Designing a minibinder against a PAS domain-containing protein

The target is a PAS domain-containing protein from Rhodospirillales.

Target sequence: MSQKAAPSLELDDSRLQRLFAYWLEKRGDRPFPAKAAIDPVEFSYILGYVTLVDVEASPRRYRFRLDGSILVALSGADYTGRYLDELPGAEYVAFIKDTYDRVVDSGEPHRYRKNGLFDQQHFSEETIILPLGDNPPAVDMLMVAVIPGDLPHQEEGKVVL

Starting binder: MTNEEFRRVIRRRLKRRIPDISDEELEERTEDAFDFYWYMVDSGILDPSKDYVFEPPVPPDASDDEVIQSLLKNGLLRRLR

Here is the predicted structure of the unmutated complex.
Amino acid sequence: MSQKAAPSLELDDSRLQRLFAYWLEKRGDRPFPAKAAIDPVEFSYILGYVTLVDVEASPRRYRFRLDGSILVALSGADYTGRYLDELPGAEYVAFIKDTYDRVVDSGEPHRYRKNGLFDQQHFSEETIILPLGDNPPAVDMLMVAVIPGDLPHQEEGKVVL
Amino acid sequence: MTNEEFRRVIRRRLKRRIPDISDEELEERTEDAFDFYWYMVDSGILDPSKDYVFEPPVPPDASDDEVIQSLLKNGLLRRLR
């Protein structure tokens, strides 16, 4: 259903548009898909750009469980197994936490596009954050797809993403 | 089941969905999907004996621990990250 994908989130990148349509299909009339409903061969066009994030409760923490191969190559860091609150870059971490919190609190997807600086690093990306969970309204996992802006424009020093 | 047998199943599923995919891109997507499936099995999201609609990538008698140990031994868990 194209109107559910395009008008509600206004995504620029065609792979993000496809992934959002896929998520809507798997959601059906539920708040968000169950974790097992997601099949990687069905969204293979974007797998290297996808990060899976576990949402822990009481206290709420975000743990990176799968970093896409392209994202690891671009950032130079593999965050698998690490918590968001353990990463360097206080401004970046705070921004990411706010976007993840928004999705977990609402149970609805969130999209952003940023081109600027956090903690003296260039940050250029379009990102969608898609909730998953087995027991609505609780969100157990976030499927995060990050499309970097322009790789030749990344500045020296610390790599964004 | 070996990691190569698992990859072969994934590759076949991808080729069926994208018949004109290049060999280079097929291999890249197979590796990404392999890492994704491994995480799902390791975390208990998927039960390989029940949740595949295609030929299982693992022999029926292989435990999740045996598959995980093979991935660790081959360095694939580092890529799953």

Every structure and outcome here is a model's prediction, untested at the bench.

Round 1. Q: What happens when the binder's arginine 17 goes to proline in helix 1, aspartate 32 to serine in helix 2, and arginine 79 to leucine in strand 2? A: The result is a poorer predicted binder, so the starting design stays. Pro17 gives up packing against target Val41 and a salt bridge to target Glu42. Ser32 still meets target Leu47 but loses the hydrogen bond to target Ser69, while position 79 makes no lasting contact. The lost polar links, or proline's strain on a helix, could be responsible.

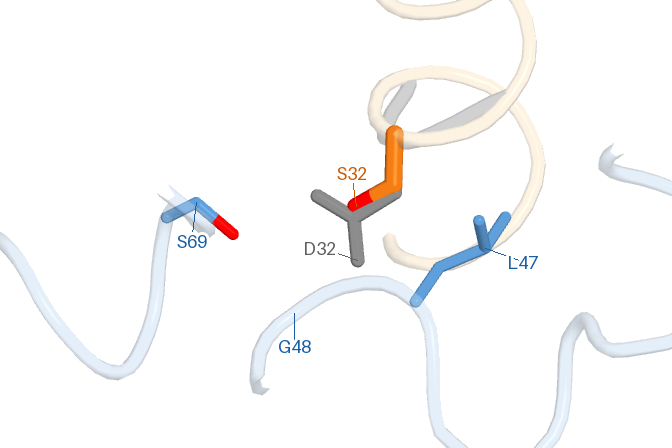
Aspartate 32 to serine beside target Leu47, Gly48 and Ser69, with the old side chain gray, the new one orange and target residues blue. Only one of the repeated predictions is pictured each time, with dashes for its possible hydrogen bonds; the discussion ignores those that don't recur across predictions.

Round 2. Q: Does lysine 15 to arginine, in helix 1, matter? A: Predicted binding is about the same, and the edit is dropped. Both side chains are positive, and neither engages the target.

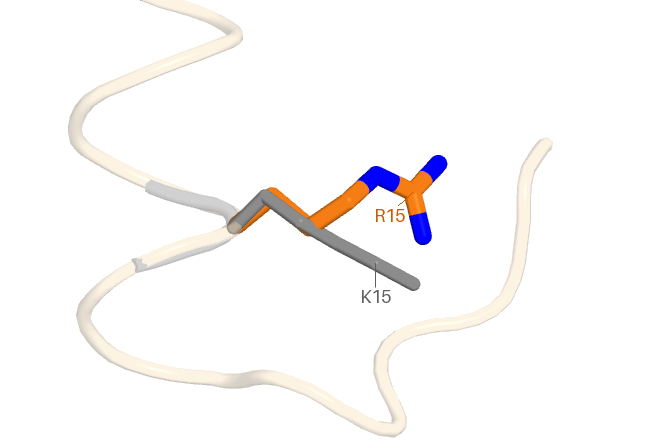
Lysine 15 to arginine, with no target residue close enough to draw.

Round 3. Q: What about alanine 33 to valine in helix 2, with isoleucine 45 to glutamate and leucine 80 to arginine in loops? A: Together they leave predicted binding roughly level and are not kept. Val33 rests against target Pro40, Val41 and Leu47, which alanine only grazes, but Glu45 lets go of target Lys35 and Ala36. Position 80 stays out of contact. The binder also shifts, bringing its Met40 onto target Lys35 and its Leu72 onto target Asp39, while its Tyr39 leaves target Leu52, Asp54 and Met141. Gains and losses may cancel.

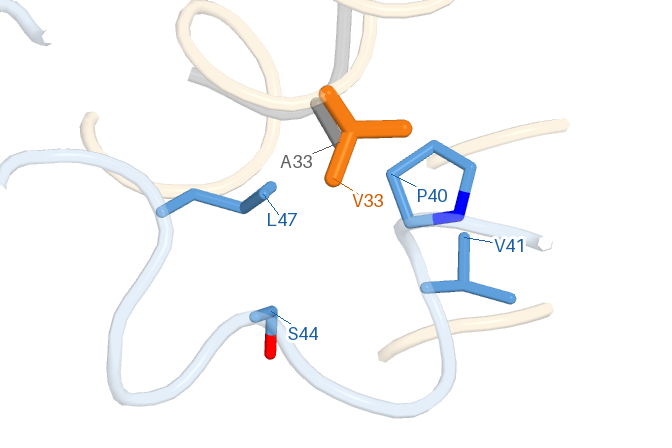
Alanine 33 to valine, with target Pro40, Val41, Ser44 and Leu47.

Round 4. Q: How does arginine 13 to tryptophan, in helix 1, fare? A: It is predicted to diminish binding and is set aside. Trp13 still touches target Val41 but cannot form arginine's salt bridge to target Asp39. Binder Arg17 also stops packing against target Glu42, though binder Phe36 gains target Val50. A bulky, rigid ring may be a poor exchange for a polar side chain beside these acidic residues.

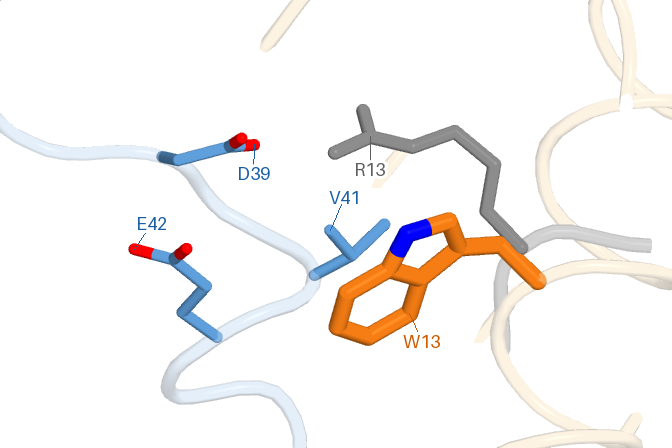
Arginine 13 to tryptophan, with target Asp39, Val41 and Glu42.

Round 5. Q: What does the loop edit isoleucine 45 to methionine do? A: It makes a poorer predicted binder, so isoleucine stays. Met45 keeps target Lys35 but trades target Ala36 for Met141. Both side chains are hydrophobic, and this exchange of partners does not clearly explain the decline.

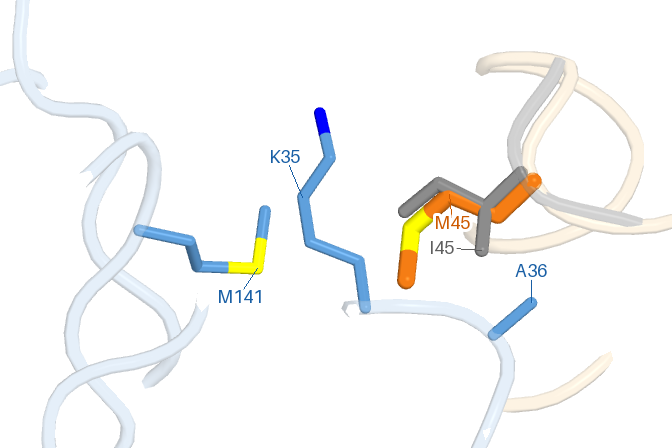
Isoleucine 45 to methionine, with target Lys35, Ala36 and Met141.

Round 6. Q: And leucine 76 to glycine, in strand 2? A: Predicted binding hardly moves, and leucine is retained. Glycine removes the side chain and can loosen a strand, but neither residue holds a contact with the target.

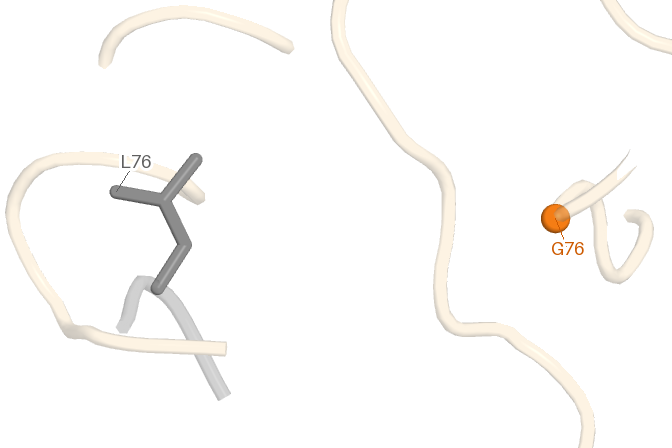
Leucine 76 to glycine, with the old binder overlaid on the new pose and no target residue near enough to show.

Round 7. Q: What follows from arginine 81 to lysine, at the binder's C-terminal end? A: The variant is a comparable predicted binder and is not adopted. The positive charge is conserved, and neither side chain settles against the target.

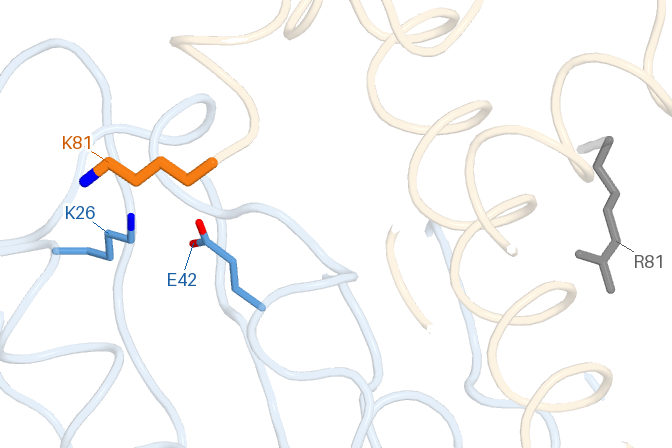
Arginine 81 to lysine, with target Lys26 and Glu42 and the old binder overlaid on the new pose.

Round 8. Q: What if arginine 17 goes to methionine in helix 1, with alanine 33 to phenylalanine and tyrosine 37 to leucine in helix 2? A: The set is predicted to diminish binding greatly and is discarded. The variant cannot be placed reliably, so only the old contacts offer clues. Methionine cannot reproduce Arg17's salt bridge to target Glu42, and leucine lacks a hydroxyl to replace Tyr37's hydrogen bond to target Asp39. Phe33 may also crowd target Pro40, Val41 and Leu47. No single edit can be blamed.

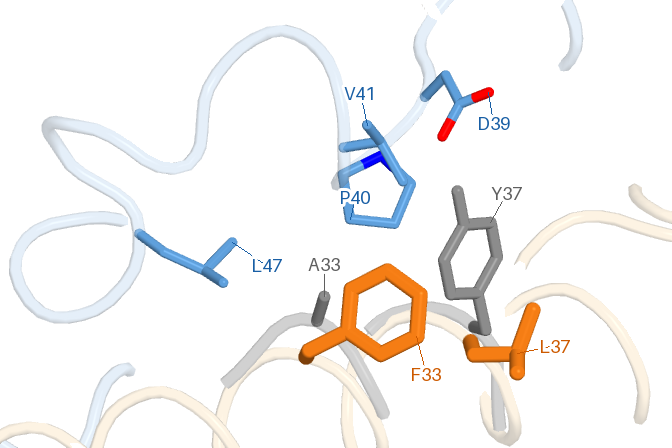
Alanine 33 to phenylalanine and tyrosine 37 to leucine, with target Asp39, Pro40, Val41 and Leu47.

Round 9. Q: What comes of methionine 40 to glutamine in helix 2, plus leucine 46 to proline and proline 57 to asparagine in loops? A: This is a better predicted binder, and all three edits enter the best design so far. Met40 only brushes the target, whereas Gln40's amide hydrogen-bonds to the backbone of target Lys35 and Ile38. The pose shifts, seating binder Ala33 on target Pro40. Binder Tyr39 leaves target Leu52, Asp54 and Met141, gaining target Thr80 and a backbone hydrogen bond with target Arg65. Glutamine is a plausible contributor, but the loop edits, though out of contact, could help by changing the binder's shape.

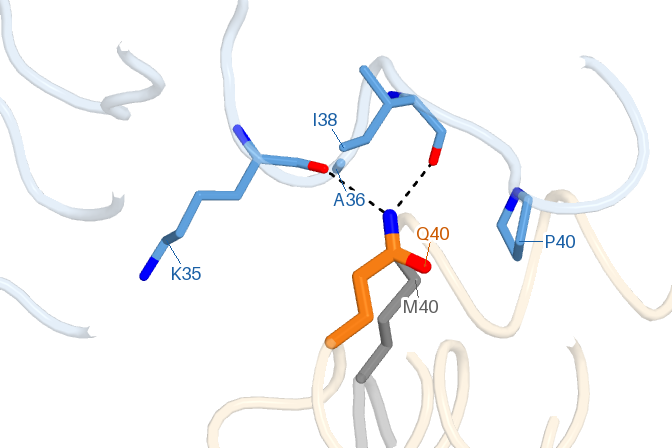
Methionine 40 to glutamine, with target Lys35, Ala36, Ile38 and Pro40.

Round 10. Q: How does helix 2 take aspartate 32 to asparagine, phenylalanine 36 to valine and tyrosine 39 to glutamine? A: The variant is a far poorer predicted binder, with no dependable bound structure, and is dropped. In the best design so far, Phe36 sits among target Ile38, Pro40, Phe43, Leu47, Leu52 and Leu66, a hydrophobic pocket that valine is probably too small to fill. The other edits put at risk Asp32's hydrogen bond to target Ser69 and Tyr39's packing against target Arg65, Leu66 and Thr80.

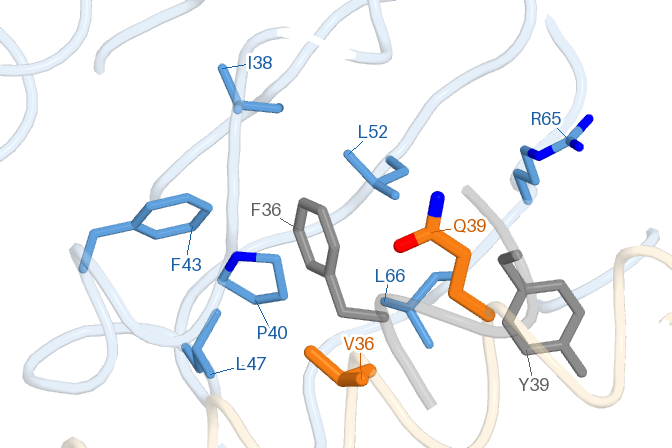
Phenylalanine 36 to valine and tyrosine 39 to glutamine, overlaid on the earlier pose, with target Ile38, Pro40, Phe43, Leu47, Leu52, Arg65 and Leu66.

Round 11. Q: What about isoleucine 10 to tryptophan in helix 1, phenylalanine 36 to methionine in helix 2, and aspartate 42 to methionine in a loop? A: These edits are predicted to diminish binding sharply, and none is kept. No trustworthy pose emerges. Beforehand, binder Ile10 just grazes target Val41, as binder Asp42 does target Arg65. Flexible methionine may fill the pocket less well than Phe36's flat ring, although a bulky Trp10 or the lost charge at 42 could also matter.

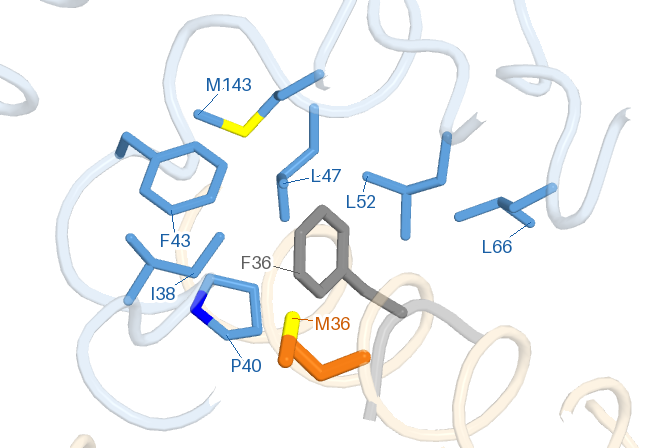
Phenylalanine 36 to methionine, overlaid on the earlier pose, with target Ile38, Pro40, Phe43, Leu47, Leu52, Leu66 and Met143.

Round 12. Q: What does valine 9 to leucine do in helix 1? A: It leaves predicted binding much as it is, so valine remains. Leucine generally suits helices better, but neither residue makes a steady contact with the target.

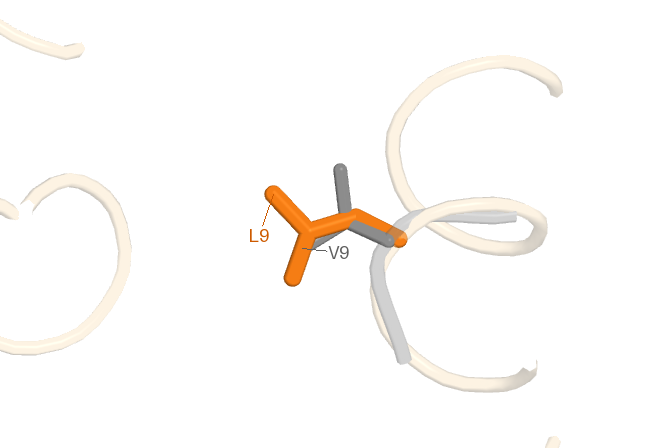
Valine 9 to leucine, with no target residue within drawing range.

Round 13. Q: And asparagine 3 to aspartate, near the start of helix 1? A: No real change in binding is predicted, and the edit is left behind. Position 3 is off the interface either way. Elsewhere, binder Gly44 gains a backbone hydrogen bond with target Arg65 and binder Ile45 meets target Arg63, without evident benefit.

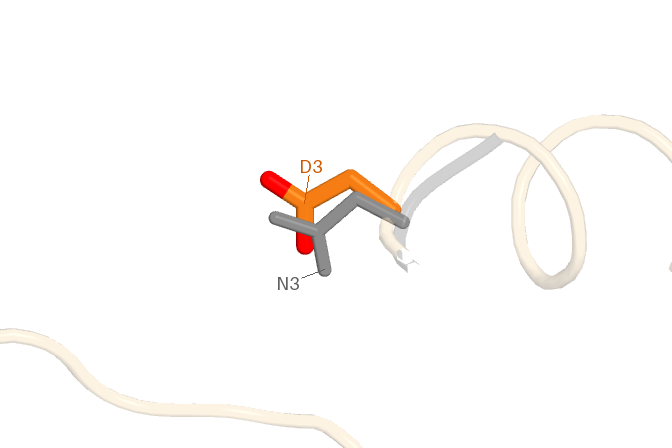
Asparagine 3 to aspartate, with no target residue close enough to show.

Round 14. Q: What results from glutamate 25 to arginine and aspartate 35 to asparagine in helix 2, with leucine 72 to alanine in helix 3? A: A poorer predicted binder results and is set aside. Position 25 stays out of contact, and position 35 only skims target Leu66 before and after. Ala72 loses leucine's faint touch on target Ala36, Ile38 and Asp39. Such small differences explain little, so altered charge or packing within the binder may be involved.

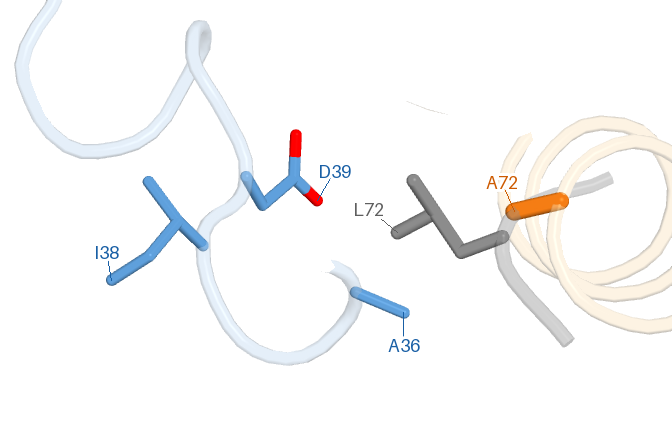
Leucine 72 to alanine, with target Ala36, Ile38 and Asp39.

Round 15. Q: How does the loop edit serine 63 to threonine turn out? A: Predicted binding is essentially unchanged, and serine stays. The edit adds a methyl group at a position that engages the target in neither form.

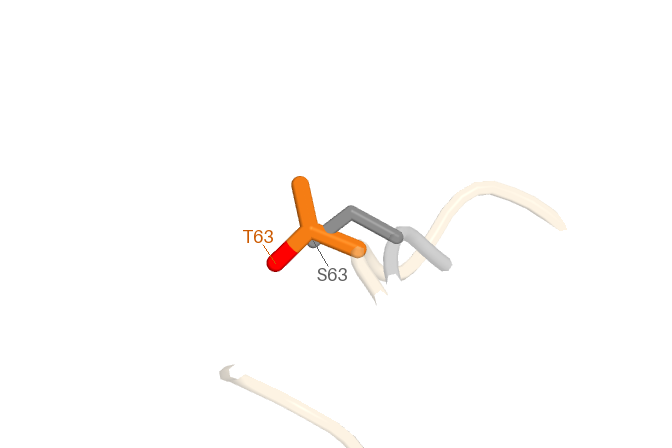
Serine 63 to threonine, with no target residue near enough to draw.

Round 16. Q: How does arginine 13 to asparagine, in helix 1, fare? A: It is predicted to boost binding and joins the best design so far. Asn13 gives up the salt bridge to target Asp39 and lies against target Val41. Binder Arg17 regains its salt bridge to target Glu42, and binder Ser43 adds a backbone hydrogen bond with target Arg65. Binder Gln40 gains target Met141 but loses its bond to target Ile38, and binder Tyr37 stops packing against target Asp39. The bridge from position 13 thus appears dispensable, and a compact polar residue, unlike tryptophan, may let its neighbors settle.

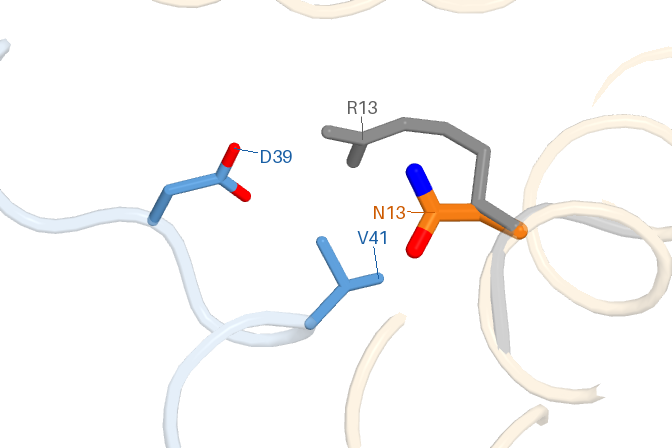
Arginine 13 to asparagine, with target Asp39 and Val41.

Round 17. Q: Does leucine 14 to isoleucine, in helix 1, matter? A: It gives a much poorer predicted binder, so leucine is retained. Ile14 keeps target Val41 and, along with binder Ile18, reaches target Ser44. Binder Arg29 loses its hydrogen bond to Ser44 and its packing against target Ser44 and Tyr45, bonding to target Ser69 instead. Isoleucine branches closer to the backbone, which may alter local packing enough to displace Arg29.

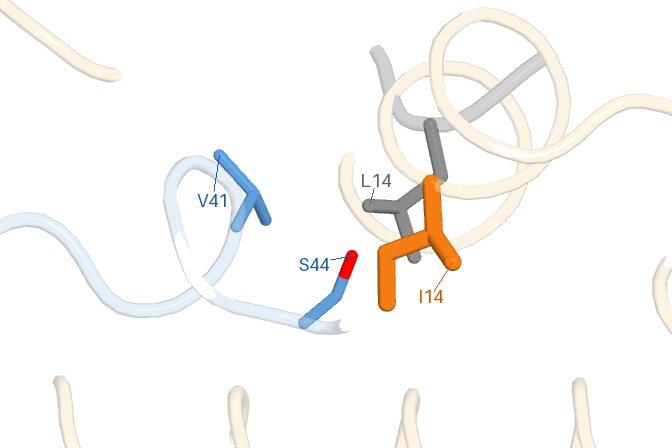
Leucine 14 to isoleucine, with target Val41 and Ser44.

Round 18. Q: What if helix 1 combines valine 9 to leucine, asparagine 13 to arginine and leucine 14 to isoleucine? A: The combination is predicted to diminish binding and is not kept. Leu9 makes no steady contact, Arg13 restores the salt bridge to target Asp39, and both Arg13 and Ile14 touch target Val41. Binder Arg29 again abandons target Ser44 and Tyr45, now for Ser69 and Ile70. That recurring move suggests Ile14 is involved, though the decline is smaller than with that edit alone.

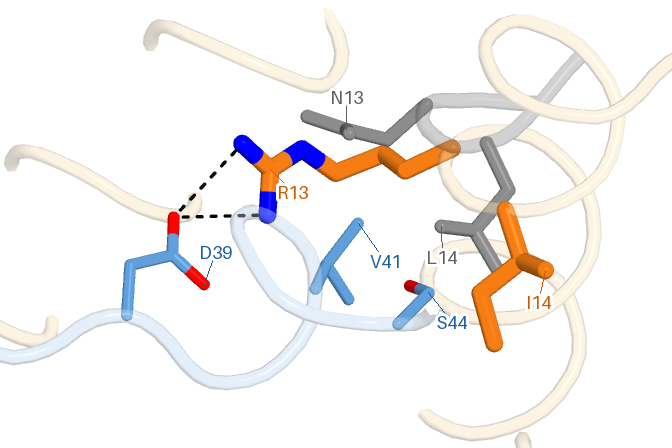
Asparagine 13 to arginine and leucine 14 to isoleucine, with target Asp39, Val41 and Ser44.

The best design overall comes from round 16 and is a far better predicted binder than the start, with a confidently modelled interface. It carries arginine 13 to asparagine, methionine 40 to glutamine, leucine 46 to proline and proline 57 to asparagine.

Final binder: MTNEEFRRVIRRNLKRRIPDISDEELEERTEDAFDFYWYQVDSGIPDPSKDYVFEPNVPPDASDDEVIQSLLKNGLLRRLR

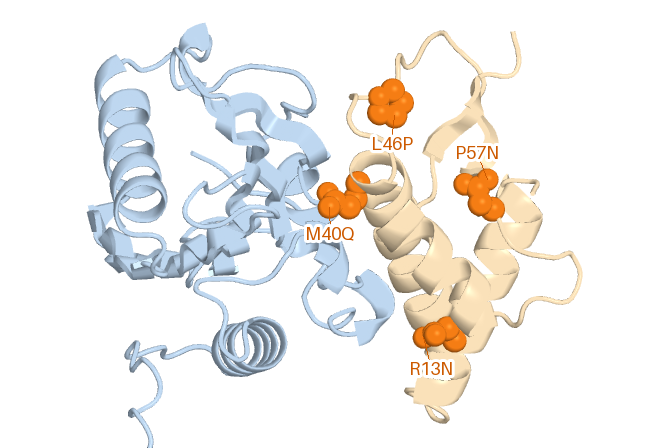
The whole final complex, with the target pale blue, the binder pale orange and side chains that differ from the start as orange spheres.

So what does this target want from a binder? The predictions favor an aromatic face on helix 2, with Phe36 in the hydrophobic pocket around target Phe43, Leu47 and Leu52, Tyr37 hydrogen-bonded to target Asp39, and Tyr39 against target Arg65, Leu66 and Thr80. Polar side chains flank that face: binder Arg29 bonds to target Ser44, and binder Asp32 to target Ser69. Binder Gln40, favored together with Pro46 and Asn57, ends up against target Met141. In the following loop, binder residues 42 to 44 make backbone hydrogen bonds with target Arg65, and Ile45 lies against target Arg63 and Arg65.

On helix 1, the predictions favor a small polar Asn13 and a hydrophobic Leu14 against target Val41, with a positive Arg17 paired to target Glu42. They disfavor tryptophan at 13, methionine at 45 and especially isoleucine at 14. Replacing Arg17 or the aromatic residues of helix 2 also looks risky, although that evidence comes only from combined edits. Single edits away from the interface offer no clear predicted gain.